# Shaping a minibinder against NosL

The starting design is a largely helical minibinder of 82 residues that lays its second and third helices against NosL from Sutterellaceae. The target sequence may represent a single domain of that protein. Nothing here is measured in a laboratory: the structures are predictions, and each outcome is a model's judgement of the interface.

Target sequence: MNSTGHYRRMLCAAGAAGLVLTLTGCSEKSEVPVKPVVLGAHDRCALCGMVITNYEGPKAELFLKGVAEPVKFCSGRDAFTFALQPENARRLTGFFVQSADTDPKAPVTAESFLDARKAFFVVGGRFEGVMGAEPAAFADKTAAEKFIQAWGGRIVRFEEVTLEAL

Starting binder: VRRIFERFLRRFRREFPRVFSRRLERELRRRFERLRGFFHPGEEESEEEEEEVRHFFQNQLLFLALKRKDPALLEAQRAFAQ

The predicted pose of the binder on its target:
Amino acid sequence: MNSTGHYRRMLCAAGAAGLVLTLTGCSEKSEVPVKPVVLGAHDRCALCGMVITNYEGPKAELFLKGVAEPVKFCSGRDAFTFALQPENARRLTGFFVQSADTDPKAPVTAESFLDARKAFFVVGGRFEGVMGAEPAAFADKTAAEKFIQAWGGRIVRFEEVTLEAL
Amino acid sequence: VRRIFERFLRRFRREFPRVFSRRLERELRRRFERLRGFFHPGEEESEEEEEEVRHFFQNQLLFLALKRKDPALLEAQRAFAQ
Repeated sequence: MNSTGHYRRMLCAAGAAGLVLTLTGCSEKSEVPVKPVVLGAHDRCALCGMVITNYEGPKAELFLKGVAEPVKFCSGRDAFTFALQPENARRLTGFFVQSADTDPKAPVTAESFLDARKAFFVVGGRFEGVMGAEPAAFADKTAAEKFIQAWGGRIVRFEEVTLEAL
Repeated sequence: VRRIFERFLRRFRREFPRVFSRRLERELRRRFERLRGFFHPGEEESEEEEEEVRHFFQNQLLFLALKRKDPALLEAQRAFAQ
């Protein structure tokens, strides 16, 4: 009786202190580096539901807070459509997109993705992906400028990509 | 694939007449024709073909509703997707 009651009070006190430590520890442990995964033959777009690898064009993968597996998309347009929704925007921990100059015949590997938050995007031009007008992503501004010469549009950064721009 | 698309258009128009406009219909048709080449060939109504067209139809409705900031269309799209 005494040891059980004392143990419970110690657990409650340790629980409160452990809660603080747990929140701190869990937060630190939860911040694992994320990287995109290889797209499999049966992976479906989270927005449109179509089998991603059946279609050409840039692909995308998002990571959400508390979800280990990426959310996969057939296009940057669909990925931004998903990410710009308030319920998803506040949970977003990673956003990866294939560059528009990616060889469409090359395998989709982790190395073929850009960090969208660091990328340059061309919007408002003639470039289209599988679902329509596509925000064309590039690792550097010079590549985006060359792309505009062929396809038109304007360069924006990640935070400037809006549904209105698509 | 066209017959299936037309059925989804007709069904959406019937279920949500207040949000279904000639402008919306023209836009959905334009997007379908642009992307039709990515669907399975032929006009057969397989379960796989129907699922593919349904996903396309629902996705375009969602995108247009969000881009246009049209809450009535968004509510209709969400109800239609059930």

On the binder's helix 2, R31 lies near target R77, R34 forms a salt bridge with target E128, and F38 rests against target Y55 and V130. Helix 3 runs across the site. Its E52 hydrogen bonds to target Y55, H55 lies over the target loop at C48 and G49, and N59 and Q60 hydrogen bond to target R77. Farther along, the binder's F63, L66 and K67 meet a patch formed by target R77, Q85, L163 and L166.

Each variant is compared with the parent sequence, meaning the best design up to that point. Positions named in swaps always belong to the binder.

## Helix 3 and its neighbour

The first variant swaps K to L at position 67, at the far end of helix 3. By the model, it is more likely to bind than the starting design. The lysine touches target L163 and hydrogen bonds to the backbone of target L166. Leucine gives up that bond but lies against target L163 and E164, and elsewhere the binder's H40 gains a hydrogen bond to the backbone of target N54. A nonpolar side chain plausibly suits the neighbouring leucine, though the distant adjustment may also contribute. This variant becomes the parent sequence.

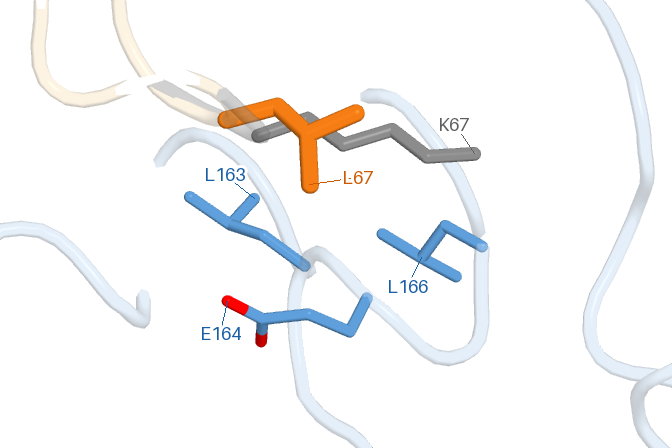
K to L at position 67 beside target L163, E164 and L166, with the old side chain in gray, the new one in orange and target residues in blue. Here and below, any dashes link polar atoms that lie close in one sampled model; the text follows the consensus of the predictions, so the two can differ.

Swapping E to D at position 52, early in helix 3, gives a variant that the model finds less likely to bind. Glutamate hydrogen bonds to target Y55 while resting against that ring and target M50. Aspartate, shorter by one methylene group, keeps the bond but loses the packing, and binder H40 loses its hold on target N54 and Y55. The charge is unchanged, which suggests that reach matters here. E52 stays.

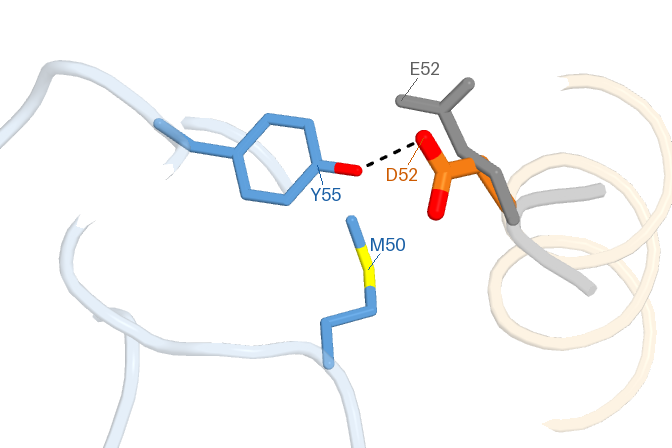
E to D at position 52, with target M50 and Y55.

The next variant combines L to M at position 35, E to Q at position 52, F to L at position 56 and L to P at position 66. It is far less likely to bind, by the model, which cannot place it on the target with confidence. In the parent sequence, L35 on helix 2 meets target E128, M131 and G132. On helix 3, E52 engages target M50 and Y55, F56 grazes target M131, and L66 touches target Q85. Proline is a reasonable suspect because it lacks the backbone NH that a helix needs, but the swaps cannot be separated. None is kept.

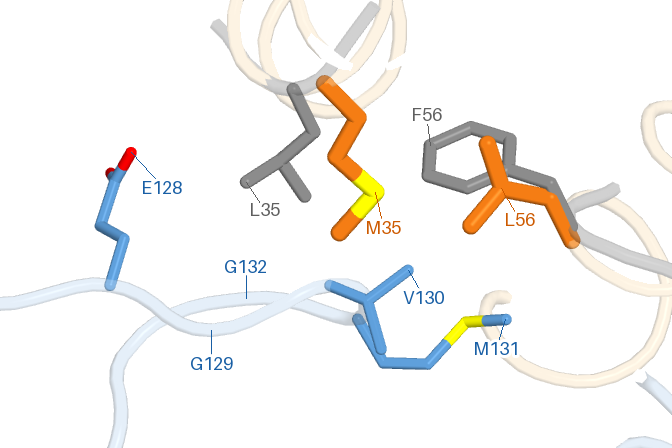
L to M at position 35 and F to L at position 56, with the variant laid onto the earlier design's pose beside target residues E128 through G132.

With L to V at position 67, the design is less likely to bind, according to the model. Valine still touches target L163 but no longer reaches target E164, and binder F63 also loses contact with L163. Nonpolar character alone is evidently insufficient. Valine is shorter and branches close to the backbone, which probably costs both reach and helix stability. The parent sequence keeps its leucine.

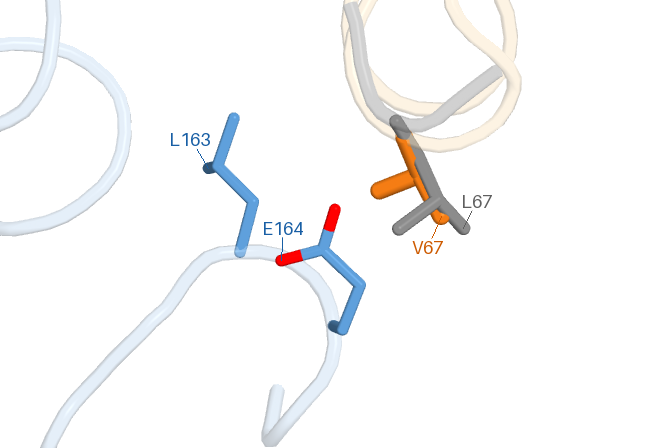
L to V at position 67, with target L163 and E164.

Changing E to F at position 51, near the start of helix 3, leaves the modelled likelihood of binding about the same. A salt bridge to target R44 gives way to a ring that only brushes target R44, G49 and M50. That particular bridge seems dispensable, as exposed ion pairs often are because water competes for both partners. The swap is not adopted.

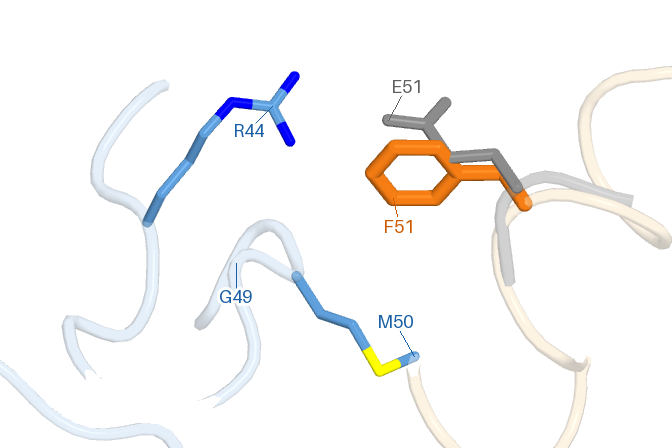
E to F at position 51, with target R44, G49 and M50.

## Helix 2 and the middle of the site

The swap R to Y at position 31, on helix 2, makes the design more likely to bind, by the model. The arginine holds a positive charge close to target R77. Tyrosine is neutral and makes only glancing contact with target R77, M131 and G132, so relief from repulsion is a likelier explanation than new packing. The helix also rearranges its contacts: binder L35 trades target M131 and G132 for target Y55, and binder F38 settles against target Y55 and E56. Y31 is carried forward.

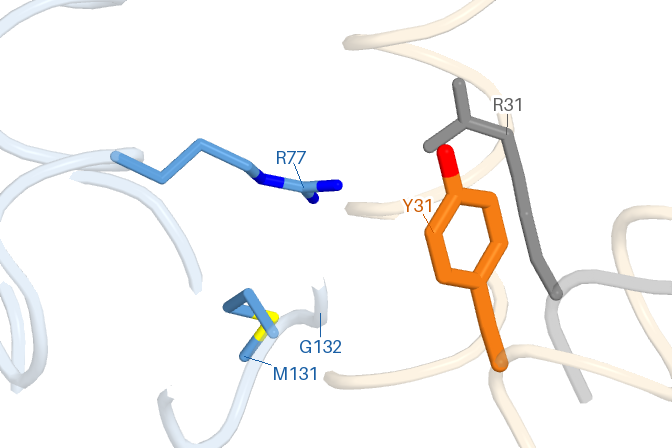
R to Y at position 31, with target R77, M131 and G132.

Another variant brings together R to E at position 36, N to G at position 59, L to Y at position 62 and L to K at position 67. The model rates it more likely to bind than the parent sequence. Position 36, on helix 2, has no lasting contact with the target in either form. In the middle of helix 3, glycine gives up the asparagine's contact with target C48 and its hydrogen bond to target D78. Tyrosine at 62 meets target L47, as leucine does. The returning K67 exchanges contact with target L163 and E164 for its original bond to the backbone of target L166.

Elsewhere, binder E52 gains contact with target V51, Q60 with target M131, and R34 with target V130. The small glycine might let the helix seat differently, but this comparison cannot credit any one swap. All four enter the parent sequence.

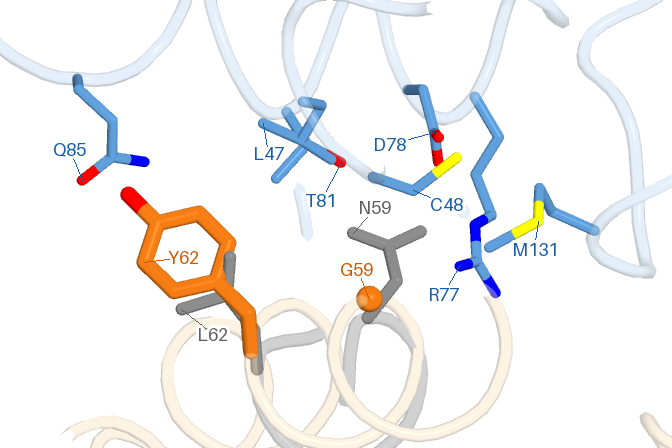
N to G at position 59 and L to Y at position 62, with target residues including L47, C48, R77, D78 and M131.

Next comes E to K at position 52. By the model, this variant is far less likely to bind. In the current parent sequence, E52 forms a salt bridge with target R44, hydrogen bonds to target Y55 and the backbone of target V51, and lies against target M50 and V51. Lysine loses all of this and brings a positive charge close to R44. Repulsion and the loss of a hydrogen bond acceptor probably act together, and the glutamate is retained.

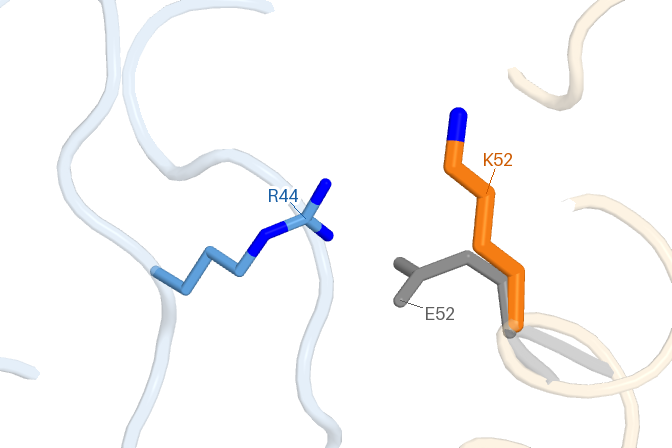
E to K at position 52 near target R44, with the old binder laid onto the new pose.

## The periphery and the far end of helix 3

After a swap of E to A at position 75, on helix 4, the model finds the design about as likely to bind as before. Neither side chain makes sustained contact with the target. Binder R34 and F38 each shed a contact with the target's E128 to V130 stretch, without evident cost. The parent sequence is unchanged.

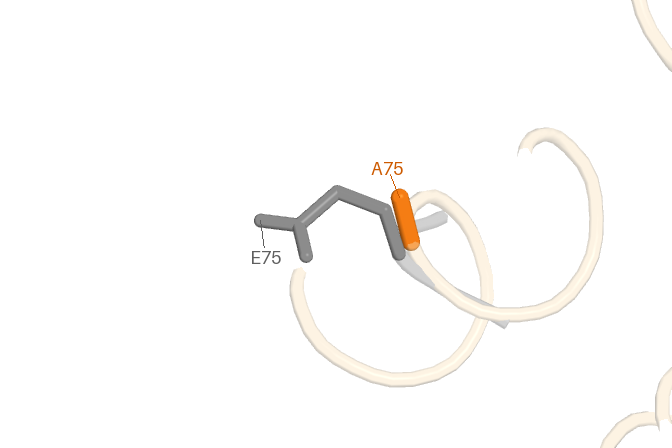
E to A at position 75, where no target residue is close enough to be drawn.

Exchanging L to I at position 66 makes little difference to the predicted chance of binding. Both isomers touch target Q85. Isoleucine also reaches target L163, while binder F63 loses its contact with that residue, so the packing may simply be redistributed. L66 remains.

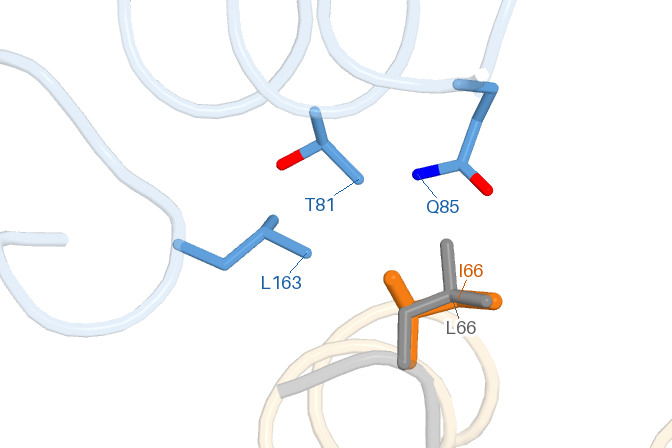
L to I at position 66, with target T81, Q85 and L163.

A variant with Y to E at position 62 is about as likely to bind as the parent sequence, by the model. Glutamate rests against target L47 just as tyrosine does. Its methylene groups can presumably supply the contact while its charge faces water, which suggests a partly exposed position. The tyrosine stays.

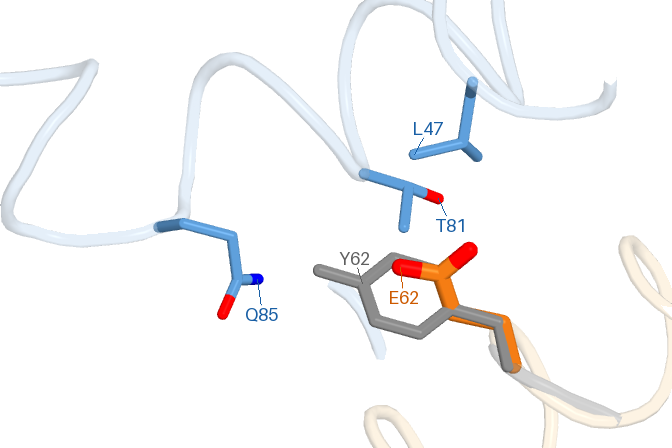
Y to E at position 62, with target L47, T81 and Q85.

## The central face of helix 3

The swap Q to K at position 60 leaves the design far less likely to bind, in the model's estimate. Glutamine hydrogen bonds to target R77 and to the backbone of target M131, and also lies against M131. Lysine preserves the M131 contacts but cannot accept a hydrogen bond from R77, and it sets a like charge beside that arginine. Binder R34 also loses its backbone bonds to target E128 and G129. As at position 31, positive charge near R77 appears costly. Q60 is kept.

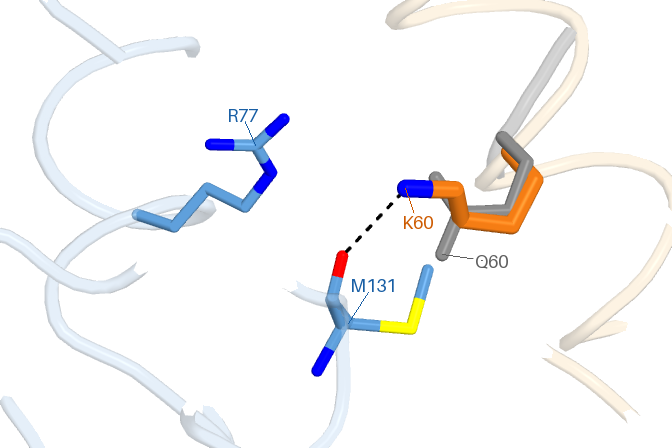
Q to K at position 60, with target R77 and M131.

The following variant carries R to V at position 30, H to F at position 55, F to R at position 56 and F to A at position 63. By the model it is far less likely to bind, and no reliable placement on the target emerges. Each swap alters an existing contact. Binder R30, on helix 2, forms a salt bridge with target E128. Binder H55 covers target C48, G49 and M50 and hydrogen bonds to the C48 backbone, which a phenyl ring cannot do. Binder F56 sits against target M50 and M131, a poor setting for a charge, and F63 spans target R77, T81, L163 and L166, more than alanine could cover. Any of these could contribute, and the whole set is dropped.

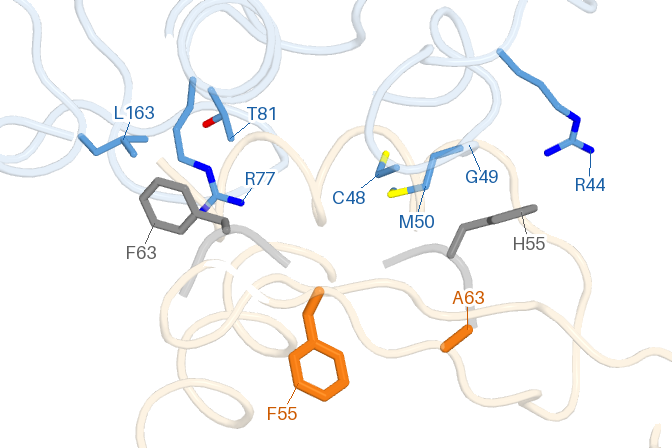
F to A at position 63 and H to F at position 55, with the variant laid onto the earlier design's pose near target residues including C48, M50, R77 and L163.

Swapping Y to L at position 62 leaves the likelihood of binding essentially level, by the model. The original leucine touches target L47, as tyrosine and glutamate do. This reversal isolates one member of the earlier combination at positions 36, 59, 62 and 67, and suggests that tyrosine contributes little to that gain. The parent sequence keeps Y62.

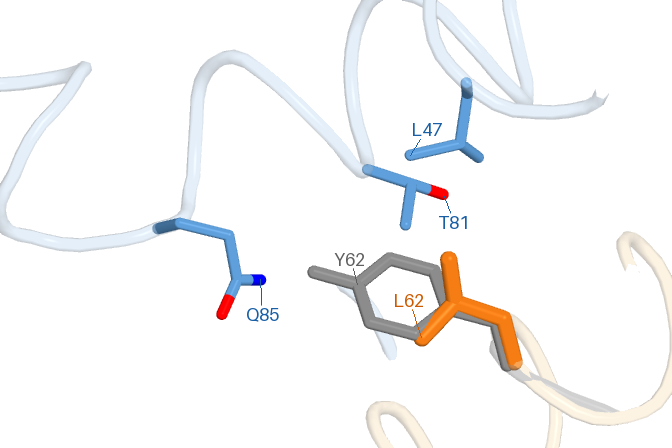
Y to L at position 62, with target L47, T81 and Q85.

Another combination is Y to F at position 31, E to Q at position 52, F to Y at position 56 and F to A at position 63. The model judges it far less likely to bind. Binder F31 loses the tyrosine's contact with target G132. Q52 retains the glutamate's hydrogen bonds and packing but not its salt bridge to target R44, and Y56 still lies against target M50 and M131. A63 merely grazes target R77, leaving target T81, L163 and L166 without their aromatic partner. The missing ring and the missing charge are the most plausible causes, though neither is tested alone. None of these swaps is adopted.

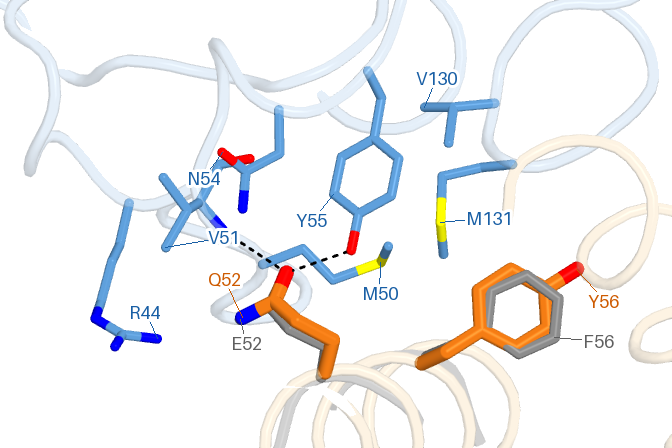
E to Q at position 52 and F to Y at position 56, with target residues including R44, M50, V51, Y55 and M131.

With G to T at position 59, the modelled chance of binding hardly moves. Glycine only skims target C48, R77 and M131, whereas threonine makes fuller contact with target L47, C48 and M131. Meanwhile binder E52, H55 and Q60 lose packing against target V51, M50 and M131, respectively. The gains and losses may cancel, and glycine is evidently not essential. It nevertheless remains in the parent sequence.

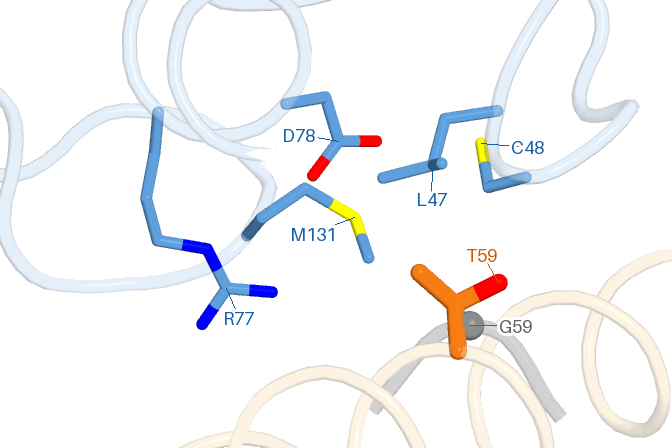
G to T at position 59, with target L47, C48, R77, D78 and M131.

## Helix 2 and the loop before it

The swap F to M at position 38, at the end of helix 2, yields a variant about as likely to bind, by the model. Methionine meets the same target residues as phenylalanine: Y55, E56 and V130. A sizeable nonpolar side chain seems sufficient here, with or without a ring. F38 is retained.

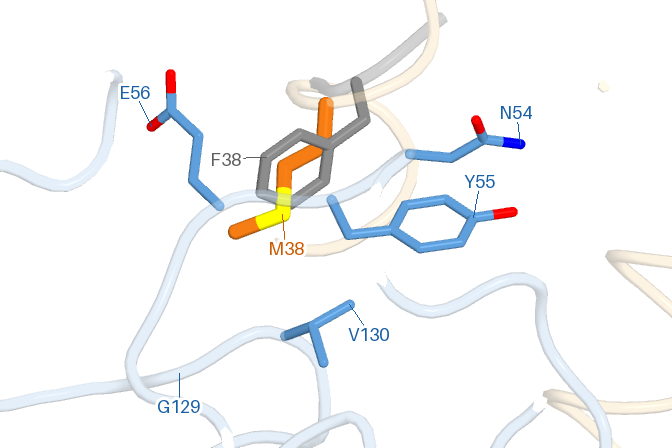
F to M at position 38, with target residues including Y55, E56 and V130.

Changing V to F at position 19, in a binder loop, makes the design less likely to bind, according to the model. Neither residue has a persistent contact with the target. Binder R34 and F38 lose touch with target V130, and F39 with target Y55, but similar losses occur in neutral variants, so the contacts do not explain the result. The larger ring might disturb the binder's own fold. V19 stays.

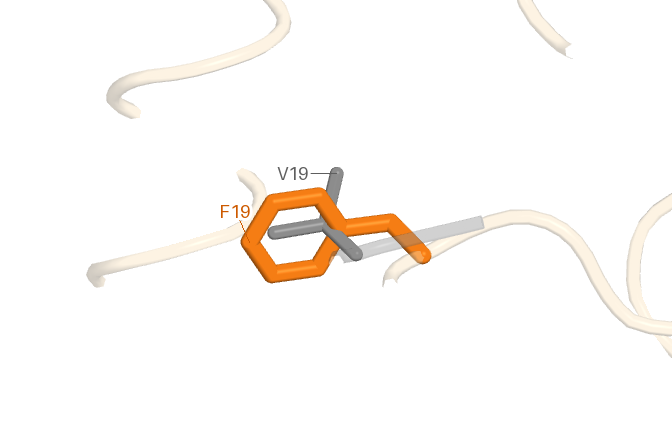
V to F at position 19, where no target residue is close enough to be drawn.

## The resulting interface

The best design is the parent sequence established by the combined swaps at positions 36, 59, 62 and 67. It differs from the start by R to Y at position 31, R to E at position 36, N to G at position 59 and L to Y at position 62, with position 67 back at lysine. By the model, it is far more likely to bind than the starting design, and its interface is predicted with confidence.

Final binder: VRRIFERFLRRFRREFPRVFSRRLERELRRYFERLEGFFHPGEEESEEEEEEVRHFFQGQLYFLALKRKDPALLEAQRAFAQ

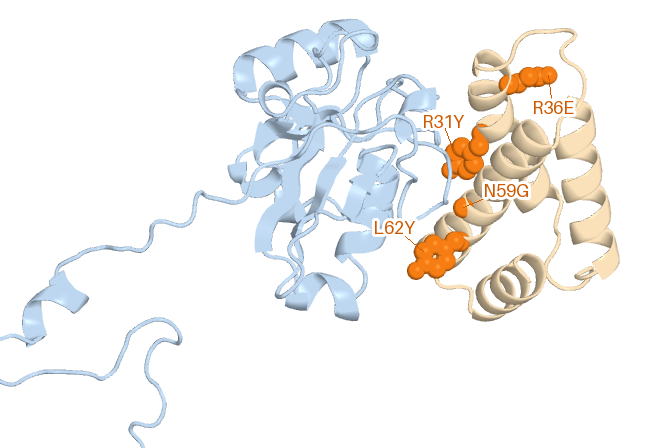
The whole final complex, with the target in pale blue, the binder in pale orange and side chains that differ from the start as orange spheres.

## What the predictions favor against NosL

The clearest preferences concern the target's arginines. The predictions favor glutamate at binder position 52, long enough to reach target M50, V51 and Y55 and charged to complement target R44. Near target R77, they favor a neutral hydrogen bond acceptor such as glutamine at position 60, and tyrosine over arginine at position 31. Positive charge is best avoided at all three positions.

The predicted interface also rests on binder F56 against target M50 and M131, F63 across target R77, T81, L163 and L166, and H55 bonded to the target C48 backbone. These are worth preserving, although they are changed only in combinations. On helix 2, R30 and R34 engage the target loop around E128, while L35, F38 and the adjacent F39 gather around target Y55. Methionine serves about as well as phenylalanine at position 38.

At binder position 67, leucine is favored over lysine and valine in single swaps, yet lysine belongs to the best combination, so the choice may depend on its neighbours. Positions 51, 59, 62 and 75 tolerate the single swaps tried, and position 66 accepts leucine or isoleucine. Proline within helix 3 is a risk on general chemical grounds, and the predictions disfavor a bulky ring at position 19 even though it lies off the interface.